Q: The target is a nuclear transport factor 2 family protein from Bacteroidota: MTDNEIKEQLDGMLTMVHNGEILEAIDKYYHDELVTQEGVNGEPLVGGKKAYLEGYKEFLENMSRVTTFKGTPGLTGVNVSTIGWELDFDNKLPQWGTVNFNELAVQEWKDGKIYRETYFYKPE

The starting nanobody, numbered sequentially along its chain: QVQLQESGGGLVQAGGSLRLSCAVSGSISILNVTGWYRQAPGKQREFVASIQSSGKKNYRDSVKGRFTISRDNAKNTVYLQMNSLKPEDTAVYYCNAAEIRIHLYEWFKDYWGQGTQVTVSS

The two are predicted to dock like this:
Amino acid sequence: MTDNEIKEQLDGMLTMVHNGEILEAIDKYYHDELVTQEGVNGEPLVGGKKAYLEGYKEFLENMSRVTTFKGTPGLTGVNVSTIGWELDFDNKLPQWGTVNFNELAVQEWKDGKIYRETYFYKPE
Amino acid sequence: QVQLQESGGGLVQAGGSLRLSCAVSGSISILNVTGWYRQAPGKQREFVASIQSSGKKNYRDSVKGRFTISRDNAKNTVYLQMNSLKPEDTAVYYCNAAEIRIHLYEWFKDYWGQGTQVTVSS
Repeated sequence: MTDNEIKEQLDGMLTMVHNGEILEAIDKYYHDELVTQEGVNGEPLVGGKKAYLEGYKEFLENMSRVTTFKGTPGLTGVNVSTIGWELDFDNKLPQWGTVNFNELAVQEWKDGKIYRETYFYKPE
Repeated sequence: QVQLQESGGGLVQAGGSLRLSCAVSGSISILNVTGWYRQAPGKQREFVASIQSSGKKNYRDSVKGRFTISRDNAKNTVYLQMNSLKPEDTAVYYCNAAEIRIHLYEWFKDYWGQGTQVTVSS
């Protein structure tokens, strides 16, 4: 995919996420054989998009109030893109309370879909 | 394998202070929350305090202003400074570390220490 085609797909996906259609956005824009990984040394997800959606559904069900769930598209290249995420939300689990973090997500595209996504977090 | 080791419990008179430590060993996700729960005999385990990887802190209302949670990232250790202790604070204190793994199959995973006894005499 060209960088312009990727930019259009990201804008569509982020519009869905902003409207609260998060699981639907994942289903539409992510590859069936999705691989996710935290950092360069994290263990990759096993089970593709189906497993990712199951886990993400449980994550969303444990949120009680969302203050921020915002993605900003970054630079794009041939079959590569980035999104800067900002999340701020309350969690139903007592040990968490209010959770906030910033995340850089890096996407690799295959067959018009996000095939691999790698995440980097600001620790402090 | 992640392991949590508590220390610093003991017997103290009301109004006194103690400092609990929780050393975290093994690989834990960058996005984590570490903190303390306590359980008195015959009661349910209750949340005391937590510190997120971002540095954000949360406290049970009854300990706010008396307890302070902190983290030393170089030592991978979380501390609970307990001041103005009351007999009602008597409990076994457990360290808990929880991972948010929102991009993995198991979005949440936690680990528990063995506990350390805190006894506050009147």

A: Every structure and binding outcome here is a prediction from a modeled interface, not a measurement.

Q: Is a design with Ser50→Thr and Gln52→Tyr predicted to bind less well than the starting nanobody, our template?

A: Yes, weaker binding is predicted. In the template, these CDR2 residues hydrogen bond to the backbone of a target loop, Ser50 at Gln95 and Gln52 at Trp96 and Thr98. The mutant cannot be placed reliably on the target. Added bulk may crowd the loop, though neither mutation can be blamed individually.

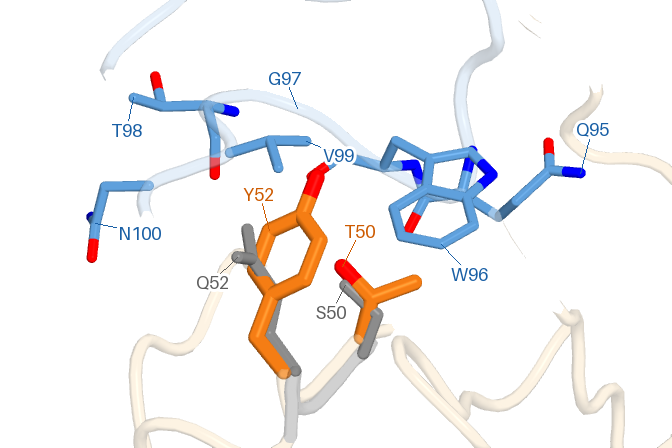
Ser50→Thr and Gln52→Tyr laid onto the template's pose near target Gln95, Trp96 and Thr98, with old side chains gray, new ones orange and target residues blue. Here and below, any dashes link polar atoms that lie close in one sampled model; the text counts only contacts that most of the models share.

Q: What is the expected effect of Ile100→Met?

A: It is expected to enhance binding greatly. Ile100, in CDR3, rests against the target's Trp96 and Val99. Methionine keeps both and also reaches Phe59 and Phe89, suggesting that a longer, flexible hydrophobic chain fills this aromatic patch better. The binder's Val33, Ser50 and Gln52 also settle against the target loop, while its Phe108 leaves Trp96. This design becomes the template.

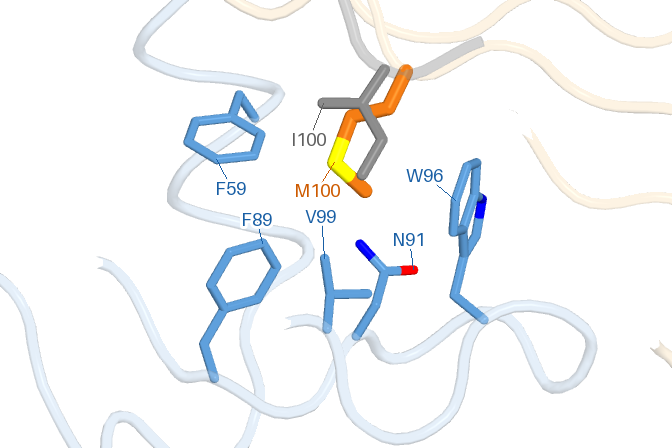
Ile100→Met with target Phe59, Phe89, Trp96 and Val99.

Q: Consider Gln52→Asp with Arg101→Val. Does that raise, lower or preserve predicted binding?

A: It lowers predicted binding sharply. Gln52's packing on target Trp96 and its backbone hydrogen bonds give way to a glancing contact with Thr98. Aspartate is shorter and cannot donate a hydrogen bond to a backbone carbonyl. CDR3 position 101 only grazes target Glu38 with either residue, so position 52 is the likelier cause, although losing a positive charge may matter too.

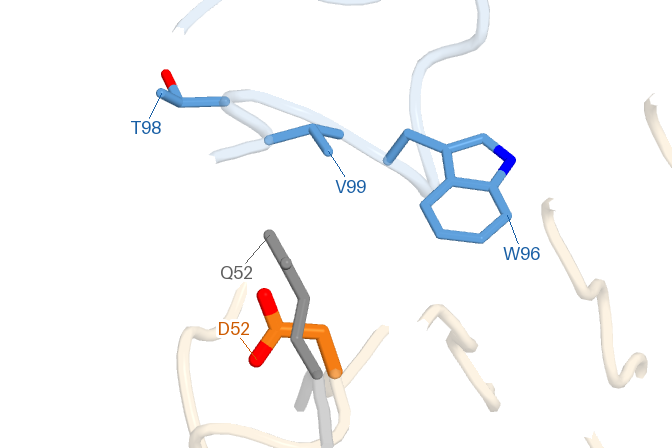
Gln52→Asp with target Trp96, Thr98 and Val99.

Q: Would Gln52→Leu with Phe108→Leu likely compromise the binder's hold?

A: Yes, the hold is predicted to weaken. Leu52 still lies against target Trp96 but cannot make glutamine's hydrogen bonds. CDR3 position 108 trades target Leu93 for Leu45, and the binder shifts. It picks up contacts with target Glu124, but in CDR1, Leu31 loses the target's Phe101 and Tyr121, and Val33 loses Gln95. Those losses plausibly outweigh the gains, so the template stays.

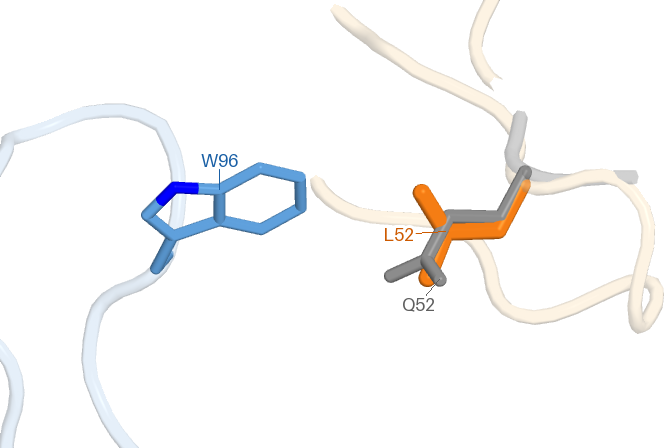
Gln52→Leu beside target Trp96, with the old binder laid onto the new pose.

Q: Claim: the Asn32→Ser design and the template are predicted to bind about equally. True or false?

A: True, predicted binding is about equal. This CDR1 position only brushes target Trp96 with either small polar residue, so there is apparently little to gain or lose. The mutation is not kept.

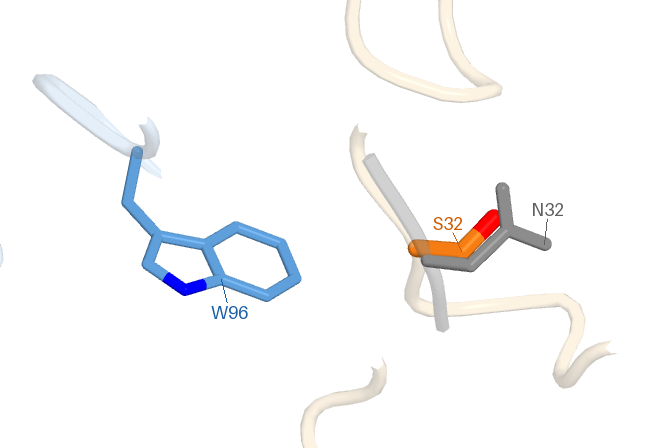
Asn32→Ser beside target Trp96.

Q: Is a design with Ser50→Lys and Ser53→Gly expected to bind more tightly or more loosely than the template?

A: Far more loosely, by prediction. Ser50 nestles against target Gln95 and bonds to its backbone, while Ser53, also in CDR2, hardly reaches target Glu124. The mutant has no dependable binding geometry. A long, charged lysine may not fit where serine does, though glycine could also loosen CDR2.

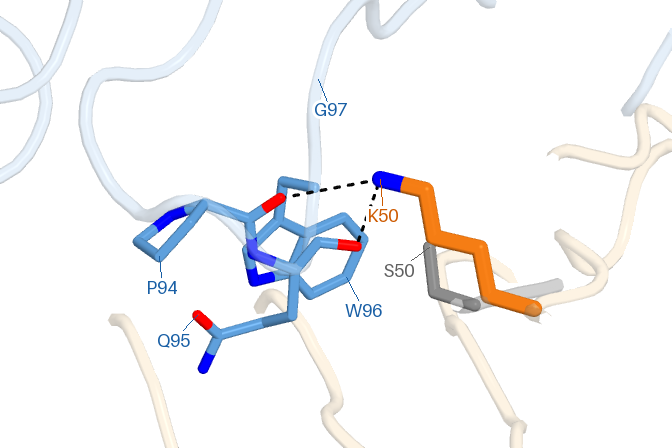
Ser50→Lys with target Pro94, Gln95, Trp96 and Gly97.

Q: Is weaker binding predicted for Asn32→Trp with Glu99→Asn?

A: Yes, much weaker binding is expected. The binder's Asn32 and its CDR3 residue Glu99 both just skim target Trp96, yet replacing them leaves no convincing pose. Such faint contacts do not explain the result. Tryptophan may be too large where serine is tolerated, or Glu99 may help shape CDR3.

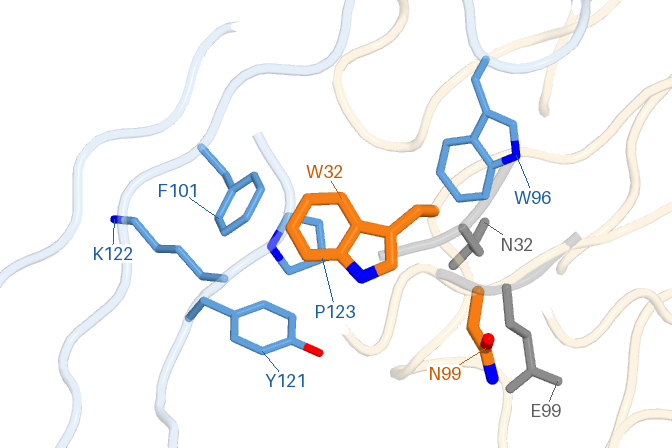
Asn32→Trp and Glu99→Asn near target Trp96, Phe101 and Tyr121.

Q: What effect is expected from Ile102→Pro with Leu104→Asn?

A: They are expected to enhance binding. In CDR3, Ile102 lies on the target's Phe59 and Phe101, whereas proline lies on Phe101 and Tyr121. Position 104 stays marginal, near target Leu45 and Gly55. The binder's Ile30 and Leu31 gain target Pro123, and its Lys56 swaps packing on Thr98 for a backbone hydrogen bond, though Met100 loses Phe59 and Gln52 no longer packs on Trp96. Proline may stiffen the loop, and asparagine may suit an exposed spot, but their effects cannot be separated. Both enter the template.

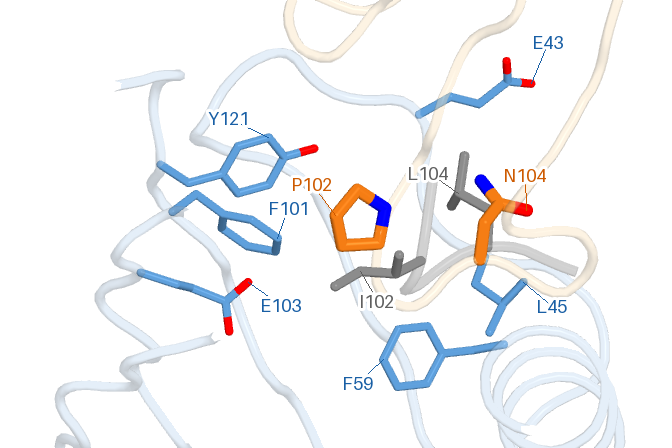
Ile102→Pro and Leu104→Asn with target Leu45, Phe59, Phe101 and Tyr121.

Q: Consider Val33→Ile with Phe108→Tyr. Is predicted binding raised, lowered or preserved?

A: It is lowered substantially in the prediction. Position 33 keeps the target's Gln95 and Trp96. In this template, Phe108 sits against target Phe59, Asn62, Met63 and Trp96, and bonds through its backbone to Glu58. Tyrosine stays in that area and hydrogen bonds to Asn91, but loses Met63 and the Glu58 bond. Meanwhile, the binder's Met100 loses Phe89 and Pro102 loses Phe101. The larger side chains may displace these hydrophobic contacts, at a cost that new hydrogen bonds do not repay.

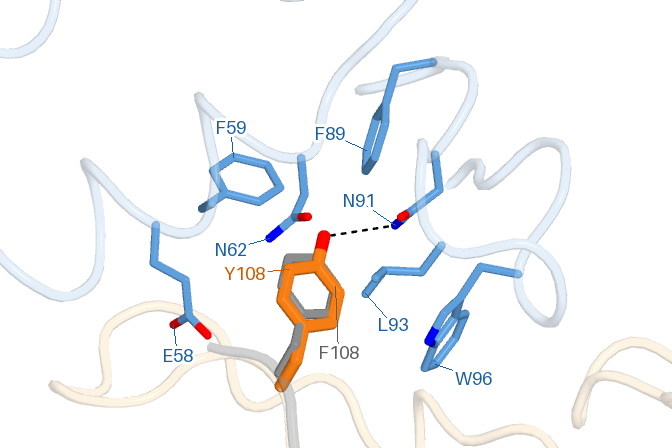
Phe108→Tyr with target Glu58, Phe59, Asn62, Asn91 and Trp96.

Q: Would Ser50→Glu likely compromise the hold?

A: Yes, severely, according to the prediction. Serine's close fit and hydrogen bond at target Gln95 give way to a complex that cannot be modeled with confidence. Here position 50 alone is responsible. With the threonine and lysine designs, this suggests little room for anything larger than serine.

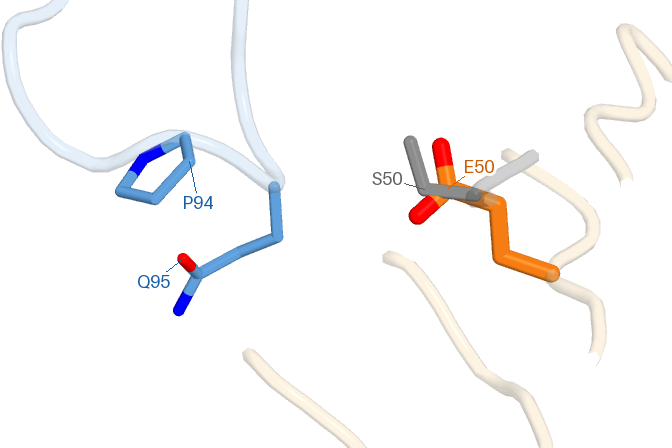
Ser50→Glu with target Pro94 and Gln95.

Q: Claim: Ser50→Ile with His103→Tyr leaves predicted binding about equal to the template's. True or false?

A: False; predicted binding is far worse. Besides Ser50's bond to target Gln95, the template has His103 of CDR3 tucked among the target's Tyr52, Tyr56, Glu103 and Tyr119, hydrogen bonding to all but the last. No credible pose remains. Tyrosine may be too large for this polar site, but enlarging position 50 could suffice to explain the outcome.

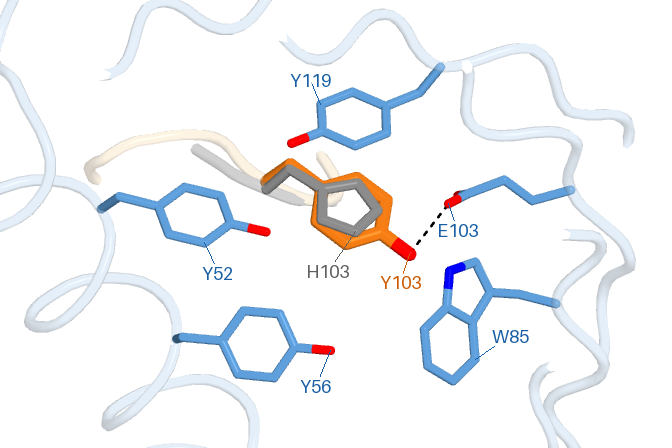
His103→Tyr with target Tyr52, Tyr56, Glu103 and Tyr119.

Q: With Pro102 and Asn104 now in the template, is a design with Gln52→Leu and Phe108→Leu expected to bind more tightly or more loosely?

A: More tightly, the prediction says. Leu52 exchanges glutamine's backbone hydrogen bonds for packing on target Trp96. Leu108 also lies on Trp96, giving up phenylalanine's contacts with the target helix around Phe59. The binder's Met100 regains Phe59, Asn58 bonds to the Gln95 backbone and Lys56 packs on Thr98, though Ile30 and Leu31 leave Pro123 and Tyr37 stops packing on Gln95. The same pair is unfavorable on the earlier template, so the altered CDR3 probably lets the leucines sit differently. This design becomes the template.

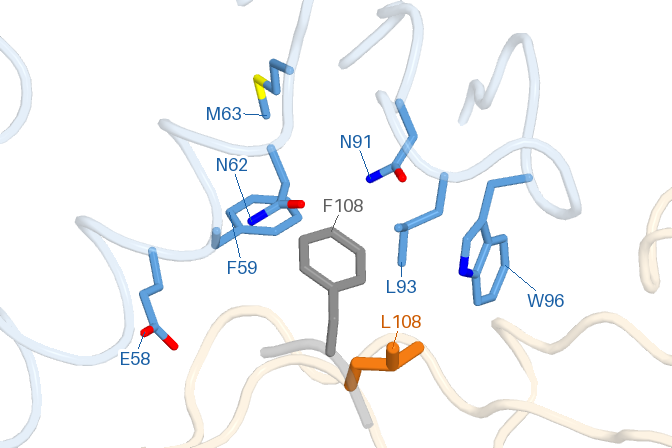
Phe108→Leu with target Glu58, Phe59, Asn62, Met63 and Trp96.

Q: Is a design with Ser54→Asp and Lys109→Tyr predicted to bind less well?

A: No, comparable binding is predicted. CDR2 position 54 skirts target Glu124, with aspartate also brushing Asn100, and CDR3 position 109 makes no lasting contact either way. The binder's Asn104 and Tyr105 gain contacts while His103 loses its backbone bond to target Thr36, changes that may cancel. The template stays.

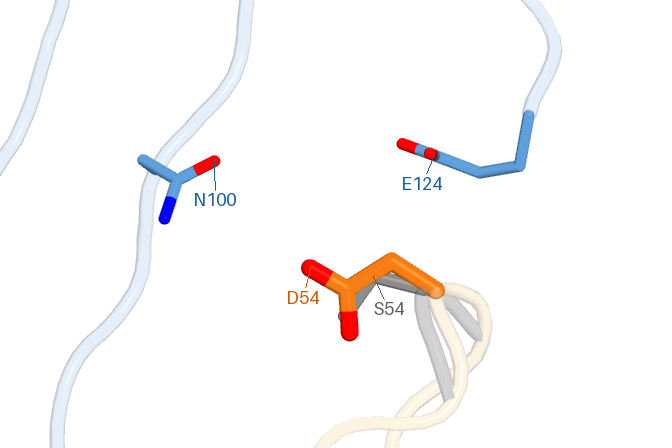
Ser54→Asp with target Asn100 and Glu124.

Q: What is the expected effect of Ser29→Gly with Ser54→Asp?

A: Essentially none is expected. CDR1 position 29 stays clear of the target with either residue. Asp54 now rests against target Glu124, but contact between like charges probably offers little. Neither mutation is kept.

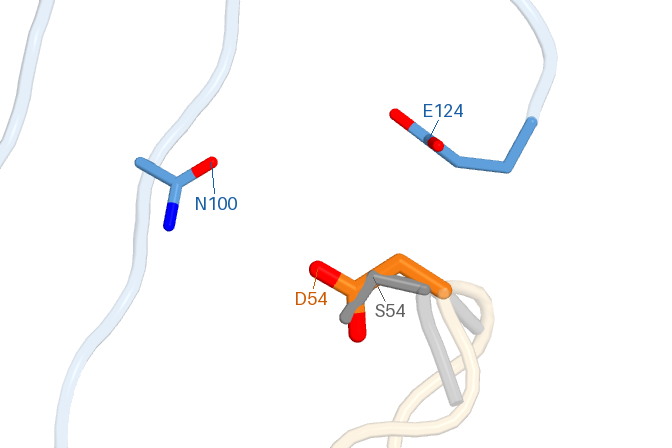
Ser54→Asp, from the design also carrying Ser29→Gly, near target Asn100 and Glu124.

Q: Consider Ser54→Asp alone. Does it raise, lower or preserve predicted binding?

A: It preserves predicted binding. Like serine, aspartate only grazes target Glu124, also brushing Asn100, and the binder's Lys56 slips off Thr98. Position 54 appears too peripheral for this swap to matter, and the template stays.

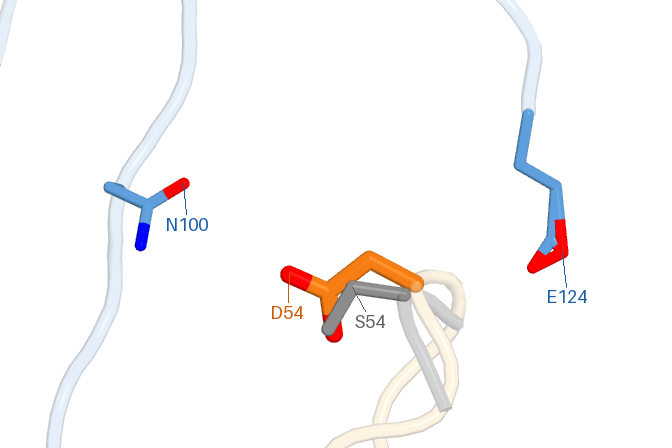
Ser54→Asp as a single mutation, beside target Asn100 and Glu124.

Q: Which design is best overall?

A: The template carrying Gln52→Leu, Ile100→Met, Ile102→Pro, Leu104→Asn and Phe108→Leu has a confidently modeled interface and is predicted to bind far better than the starting nanobody.

Its sequence: QVQLQESGGGLVQAGGSLRLSCAVSGSISILNVTGWYRQAPGKQREFVASILSSGKKNYRDSVKGRFTISRDNAKNTVYLQMNSLKPEDTAVYYCNAAEMRPHNYEWLKDYWGQGTQVTVSS

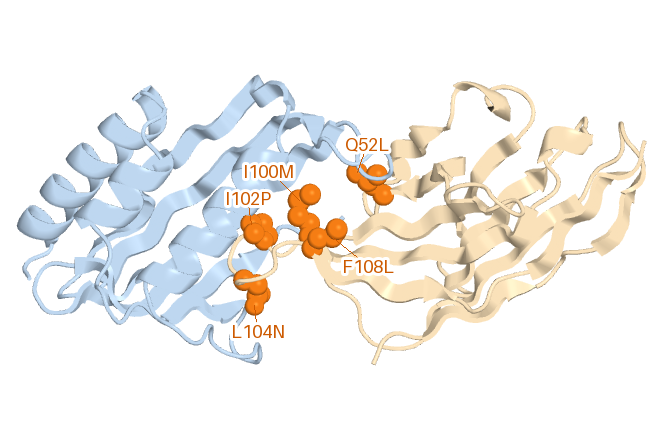
The final complex, with the target pale blue, the binder pale orange and side chains that differ from the start as orange spheres.

Q: What does this target want from a binder?

A: The predictions favor hydrophobic packing around the target's Trp96, supplied by the binder's Val33, Leu52, Met100 and Leu108. Methionine at 100, which also reaches target Phe59 and Phe89, is the clearest single gain. The leucines at 52 and 108 are favored as a pair, and only with Pro102 and Asn104 present.

Polar contacts hold the same target loop, with the binder's small Ser50 and its Asn58 bonding to the backbone and Tyr37 to Gln95. Elsewhere, binder His103 bonds to the target's Tyr52, Glu103 and Tyr119, Trp107 and Pro102 lie against the helix bearing Phe59, and Ile30 and Leu31 cover Tyr121. These contacts look worth keeping, though their individual value is untested.

Above all, the predictions argue against enlarging binder position 50. They also disfavor designs with aspartate or tyrosine at 52, tryptophan at 32, or tyrosine at 103 or 108, although each comes with a second mutation. The swaps at 29, 54 and 109, like serine at 32, bring no predicted gain.